Side-chain replacements in a minibinder against a YbaK domain protein

The target is a YbaK/aminoacyl-tRNA synthetase-associated domain-containing protein from Actinomycetota, and the sequence used may represent a single domain of it. Its binding site spans helices, strands and loops, and mixes nonpolar side chains with several arginines.

Target sequence: MSEERAVAAVAATGISYEVTRHGPVGSLAEAAAARGIEPRQLVKSLVVRRADDDFLFVLVPGDRTISWPKLRQLLGVSRLSMPDAAVALEATGYERGTITPFGSLRAWPVVVDERVDGTISLGGGAHGVGLTMAADDMVRVLDAQVADVSEPQ

Starting binder, 64 residues: MKKKYENLPKEAIAEVVEKLKEIKGMDKETALDSFDEWLEKNGYKNAEDFNKKMKEFIKQYEIQ

All structures and effects on binding described here come from computation, so they are plausible estimates rather than measurements.

In the starting complex, the binder's loop residues M26 and D27 lie against target W68, while binder D27, E29 and T30 engage target R72. Along the binder's third helix, S34 hydrogen-bonds to the backbone of target M82, E37 pairs with target R49 and R79, and W38 and K41 meet target D84. Near the binder's C terminus, Q60, Y61 and I63 together cover target residues 82 to 85 and R96. Each mutant is made from, and compared with, the best design so far, initially the starting binder. All replacements are in the binder.

1. M26→L likely disfavors complex formation. Leucine rests against target W68 and M82, as methionine does, but binder K24 and Q60 lose hydrogen bonds to target T65 and A85, and binder K41 loses its salt bridge to target D84. The branched side chain may seat the loop differently from flexible methionine, disturbing distant contacts. M26 stays.

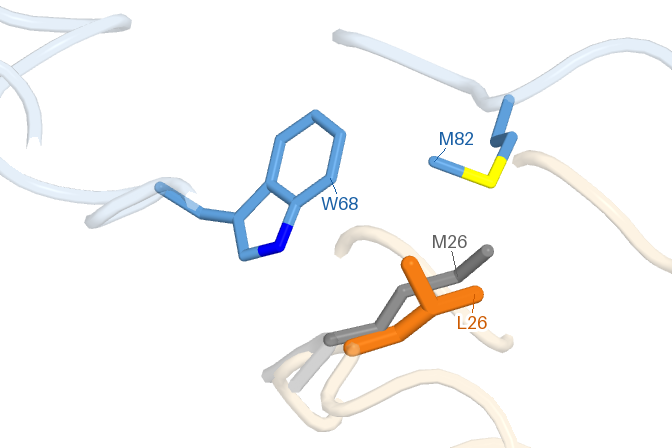
M26→L beside target W68 and M82, with the old side chain in gray, the new one in orange and target residues in blue. Here and below, any dashes link polar atoms that lie close in one sampled model; the discussion ignores those that don't recur across predictions.

2. With D27→E, the binder is predicted to grip the target far worse. The original aspartate lies against target W68 and forms a salt bridge with target R72, whereas the mutant cannot be placed reliably on the target. Since the charge is unchanged, the extra methylene group may be a poor fit for this loop. D27 stays.

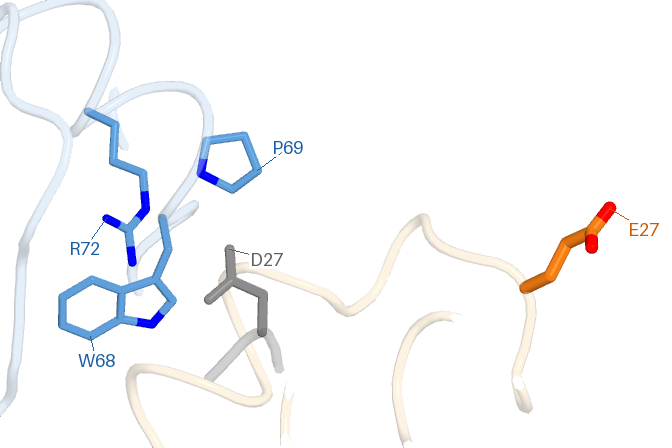
D27→E overlaid on the earlier design's pose, with target W68, P69 and R72.

3. If T30→E, E37→A, K41→R and Y61→F are engineered into the binder, the target is expected to find it a much looser partner. No dependable complex emerges. Alanine cannot reproduce the salt bridges from E37 to target R49 and R79, phenylalanine lacks tyrosine's hydrogen-bonding hydroxyl, and glutamate puts a longer, charged group where T30 meets target W68 and S81. The loss cannot be assigned to any one replacement, and the mutant is dropped.

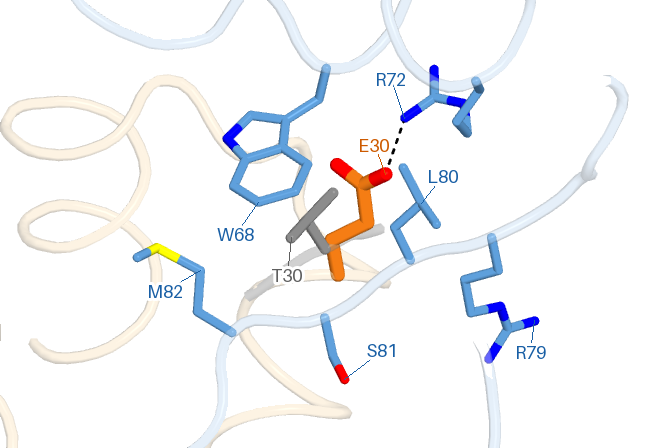
T30→E with target W68, R72 and R79 to M82.

4. K24→Q likely disfavors complex formation strongly. Lysine, in the second helix, touches target M82 and bonds through its backbone to target T65, while the mutant has no well-defined bound position. Glutamine could keep that backbone bond and removes a positive charge near target R96, so the contacts do not explain the result. The starting binder is retained.

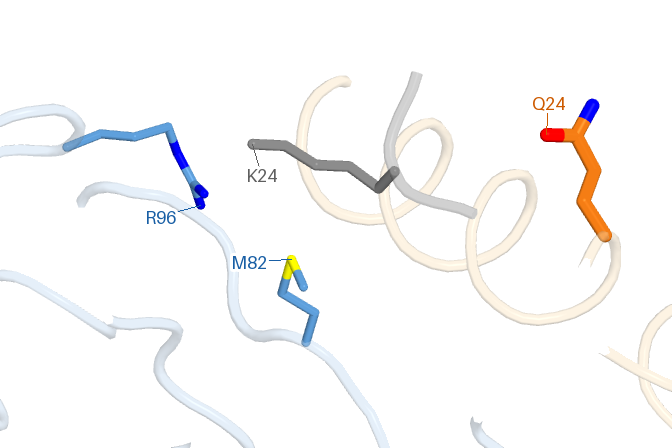
K24→Q overlaid on the earlier design's pose, with target M82 and R96.

5. With K24→E and E29→M, the modelled grip on the target is far worse. The binder's placement becomes uncertain. Glutamate at 24 might in principle attract target R96, but methionine at 29 gives up a salt bridge to target R72. Their effects cannot be separated, and neither is kept.

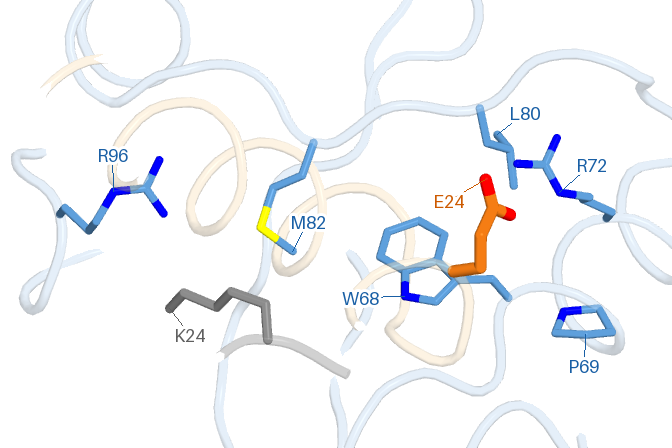
K24→E overlaid on the earlier design's pose, with target residues including W68, M82 and R96.

6. Given M26→Y, T30→F, Y61→W and Q64→S, the target is predicted to find the binder a much looser partner. No reliable arrangement is found. Q64 originally only grazes the target, but the other three positions fit against target W68, S81, M82 and R96, and all receive larger aromatic side chains. Crowding is a plausible cause, and the set is discarded.

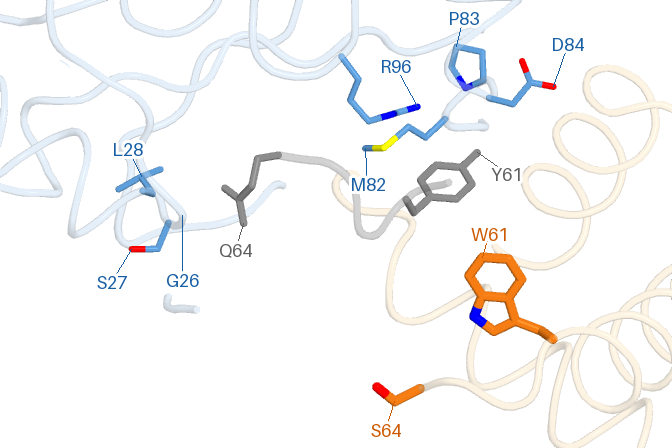
Q64→S and Y61→W overlaid on the earlier design's pose, with target G26 to L28, M82 to D84 and R96.

7. Together, D27→A and K41→H likely impair complex formation severely. The mutant has no trustworthy docking position. Alanine cannot pair with target R72, and histidine, shorter than lysine and mostly neutral, is a poor salt-bridge partner for target D84. Either loss could matter, and neither replacement is carried forward.

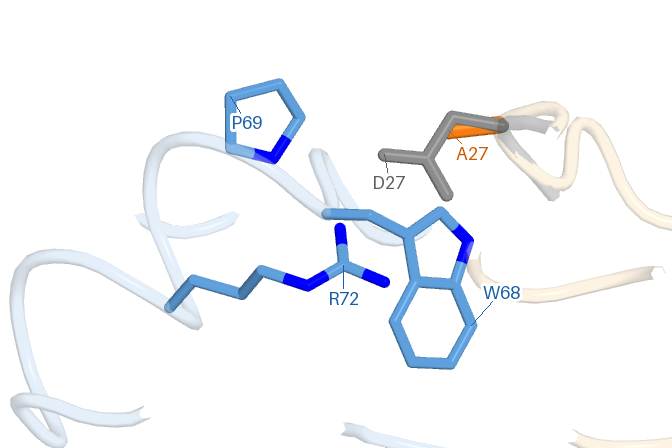
D27→A beside target W68, P69 and R72.

8. With G25→R, D27→I, Q60→D and Q64→H, the binder is expected to hold the target far less well. Its new contacts cannot be assigned. Replacing G25, whose backbone bonds to target W68, may restrict the loop. Isoleucine also removes a charge partner of target R72, and aspartate at 60 brings like charge toward target D84. With no single cause isolated, all four are dropped.

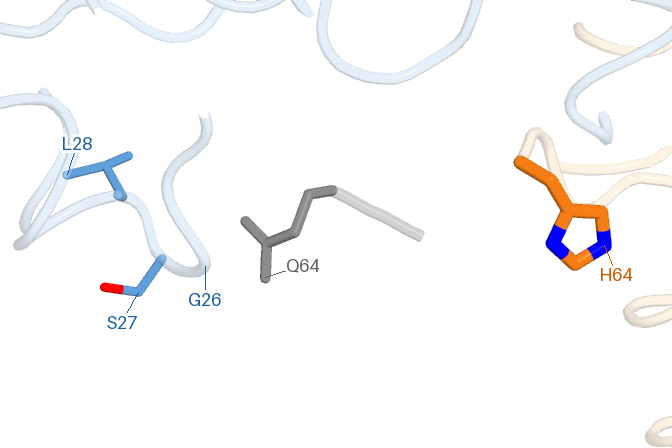
Q64→H overlaid on the earlier design's pose, with target G26, S27 and L28.

9. If K24→Q, E37→D, I63→W and Q64→F are introduced, the target is predicted to find the binder a tighter partner. Where I63 rests only on target R96, tryptophan also reaches target L46, M82 and G97. F64 turns a glancing contact into packing against target S27, L28 and K44. D37 no longer packs against target R49, but preserves the salt bridges to target R49 and R79 and the hydrogen bond to target S81. Q24 keeps lysine's contacts without its charge.

   The wider surface covered by the aromatic tail is a reasonable explanation, although no replacement is isolated here. K24→Q fares badly alone in mutant 4, so its effect seems to depend on context. All four are carried forward in the best design so far.

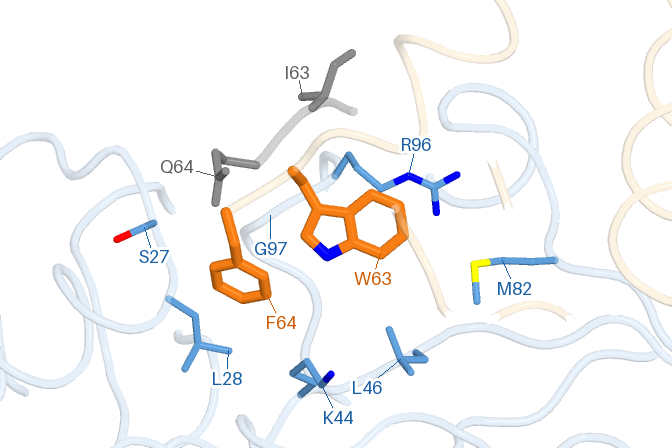
Q64→F and I63→W with target S27, L28, K44, L46, M82, R96 and G97.

10. K41→R likely favors complex formation. In the best design so far, this third-helix lysine only brushes target V87, whereas arginine settles against it. The longer reach and broad guanidinium group may supply useful contact, even though binder Y61 loses its packing against target P83. R41 is adopted.

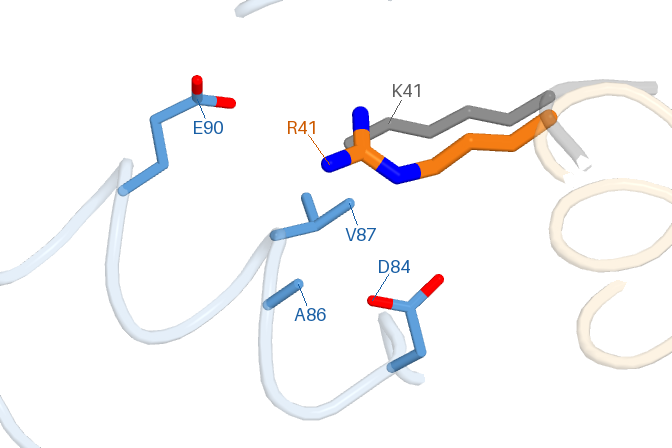
K41→R beside target D84, A86, V87 and E90.

11. With W38→H and F64→L, the predicted grip is about the same. Histidine exchanges tryptophan's packing against target D84 for a hydrogen bond to it. Leucine only skims target residues 25 to 28, where phenylalanine lies against S27 and L28. The changes may offset each other, or both may matter little. Neither is adopted.

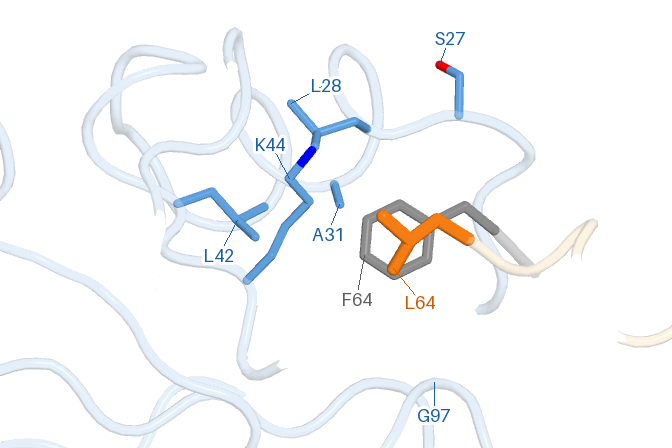
F64→L with target residues including S27, L28, A31 and K44.

12. If I23→L and W38→Y are built in, the target is expected to find the binder a tighter partner. I23, in the second helix, has only a marginal contact with target Q153, and leucine has no consistent one. Tyrosine lies against target D84 just as tryptophan does. These contacts do not explain the gain or show which replacement supplies it. Both enter the best design so far.

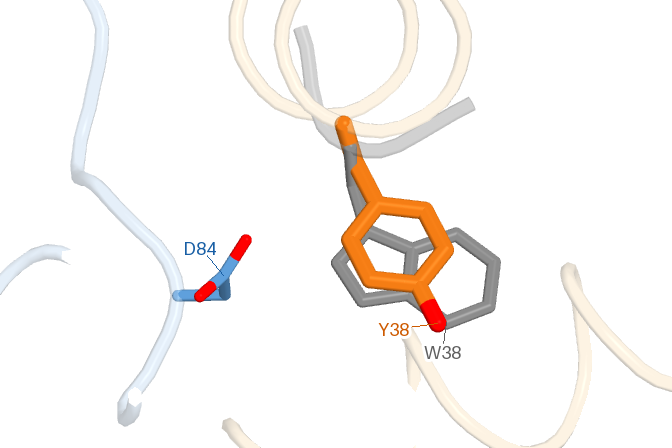
W38→Y beside target D84.

13. M54→V likely leaves complex formation essentially unaffected. Neither side chain at this fourth-helix position makes lasting contact with the target. Binder Y61 loses hydrogen bonds to the backbone of target P83 and D84, apparently at little cost. M54 stays.

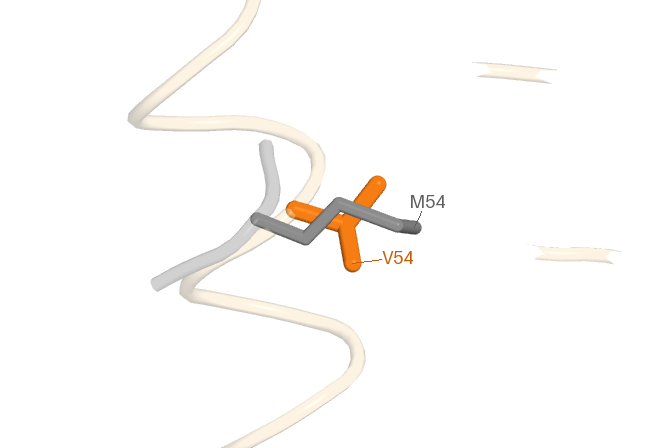
M54→V, with no target residue near enough to be drawn.

14. With Q24→E and D33→K, the binder's computed grip is far worse. No credible bound arrangement remains. D33, in the third helix, holds target R79 through packing, a backbone hydrogen bond and a salt bridge, so lysine would turn attraction into repulsion. However, glutamate at 24 also appears in the unfavorable mutant 5 and may share responsibility. Both are discarded.

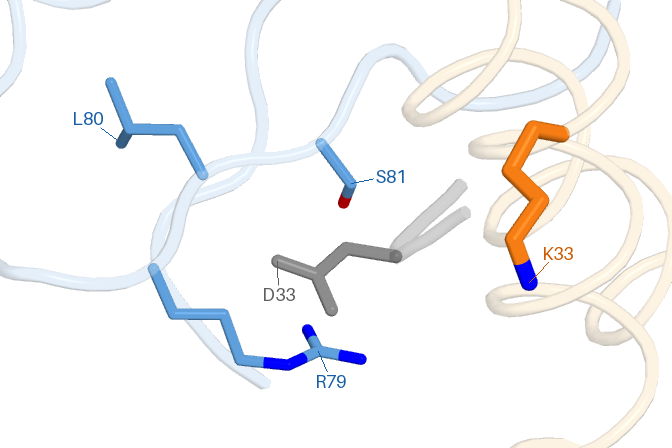
D33→K overlaid on the earlier design's pose, with target R79, L80 and S81.

15. Given Q24→S and D27→Q, the target is predicted to find the binder a looser partner. Serine preserves the backbone bond to target T65. Glutamine at 27 touches target W68 and P69, but offers target R72 a hydrogen bond in place of a salt bridge. Elsewhere, binder F64 gains contact with target L46 and M82, while binder Y61 loses its bond to target D84 and binder W63 leaves target R96. The lost charge pair may contribute to the decline, and neither replacement is kept.

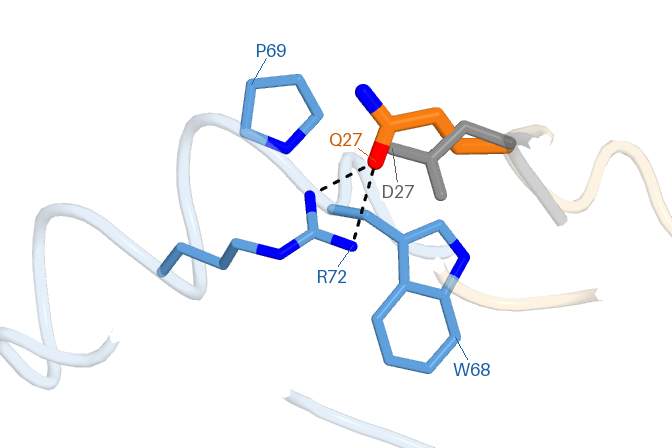
D27→Q beside target W68, P69 and R72.

16. D37→E with W63→Y likely makes little difference to complex formation. Glutamate gains packing against target R49 but loses the salt bridge to target R79, and tyrosine keeps target R96 while giving up L46 and M82. Binder Q24 gains contacts with target W68 and M82, as binder D27 and D33 lose some with target W68 and R79, respectively. Gains and losses may roughly balance. D37 and W63 remain.

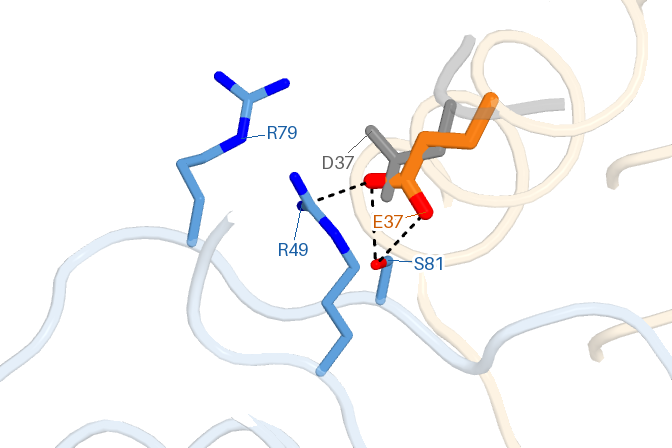
D37→E beside target R49, R79 and S81.

17. With M26→Y, the binder is predicted to grip the target far worse. Tyrosine still touches target W68 and M82, but binder Y61 loses its packing against target M82 and its bonds to the backbone of target P83 and D84. Mutant 13 loses the same bonds harmlessly, so the likelier problem is a bulky ring disturbing the fit around target M82. M26 stays.

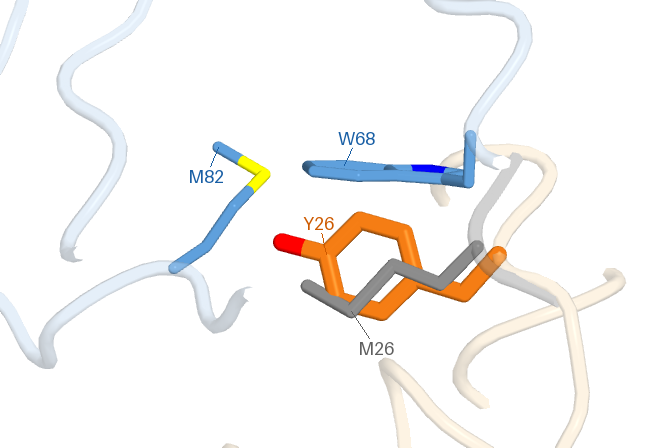
M26→Y beside target W68 and M82.

18. If M1→I, M26→R, E29→V and D33→G are engineered in, the target is expected to find the binder a much looser partner. Position 1 makes no regular contact before or after. Arginine abandons methionine's packing against target W68 and M82, valine loses the salt bridge to target R72, and glycine keeps only the backbone bond to target R79. Binder D36 also loses its salt bridge to target R79, and binder W63 its contact with target R96. Nonpolar and electrostatic losses probably combine, and the set is dropped.

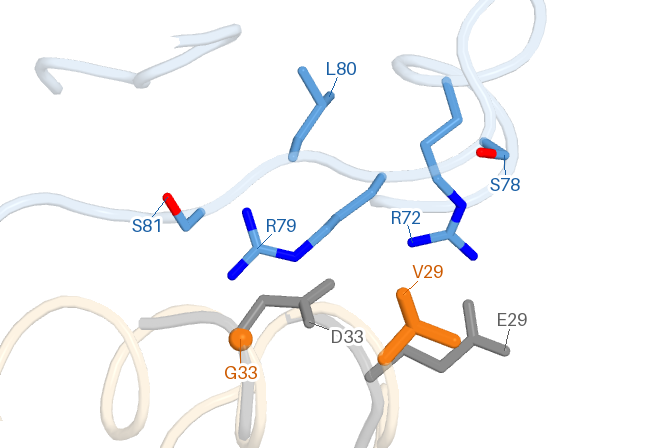
D33→G and E29→V with target R72 and S78 to S81.

19. D27→F likely disfavors complex formation strongly. The mutant cannot be positioned with any certainty. A phenyl ring might seem a good neighbor for target W68, but it cannot replace the salt bridge to target R72. Every mutant altered at position 27 fares worse, suggesting that both short length and negative charge matter. D27 stays.

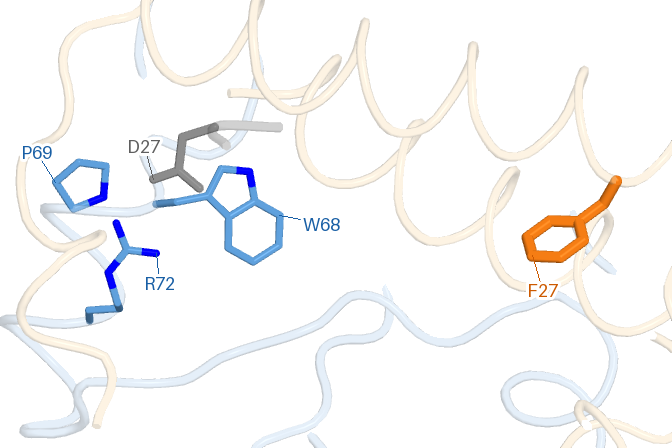
D27→F overlaid on the earlier design's pose, with target W68, P69 and R72.

The best design overall is mutant 12, which carries I23→L, K24→Q, E37→D, W38→Y, K41→R, I63→W and Q64→F. It is predicted to be a far better partner than the starting binder, and its interface is modelled with confidence.

Final binder: MKKKYENLPKEAIAEVVEKLKELQGMDKETALDSFDDYLERNGYKNAEDFNKKMKEFIKQYEWF

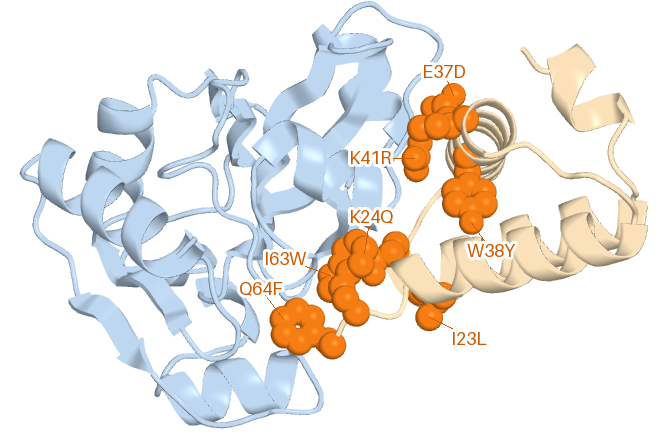
The whole final complex, with the target in pale blue, the binder in pale orange and side chains that differ from the start as orange spheres.

The predictions favor a binder that fits closely around target W68 and M82 and offers acidic groups to the neighboring arginines. Flexible, nonpolar methionine suits binder position 26, and short, acidic aspartate suits 27. Binder E29 and T30 complete the contacts with target R72, while binder D33, D36 and D37 gather around target R79, with D37 also reaching target R49. Glutamate appears acceptable at 37. Binder S34, Q60 and Y61 supply hydrogen bonds to the target backbone from M82 to A85.

The favored design also has arginine at 41, against target D84 and V87, the only improvement shown by a single replacement. Tyrosine at 38 is supported together with leucine at 23, and glutamine at 24 only in combination. Aromatic residues at 63 and 64 cover target L46, M82, R96, S27 and L28, although smaller side chains there are tolerated in double mutants. The predictions argue against branched, aromatic or charged residues at 26 and against changing D27. Less directly, they discourage stripping acids from the face that meets target R72 and R79, or adding bulk at positions 30 and 61.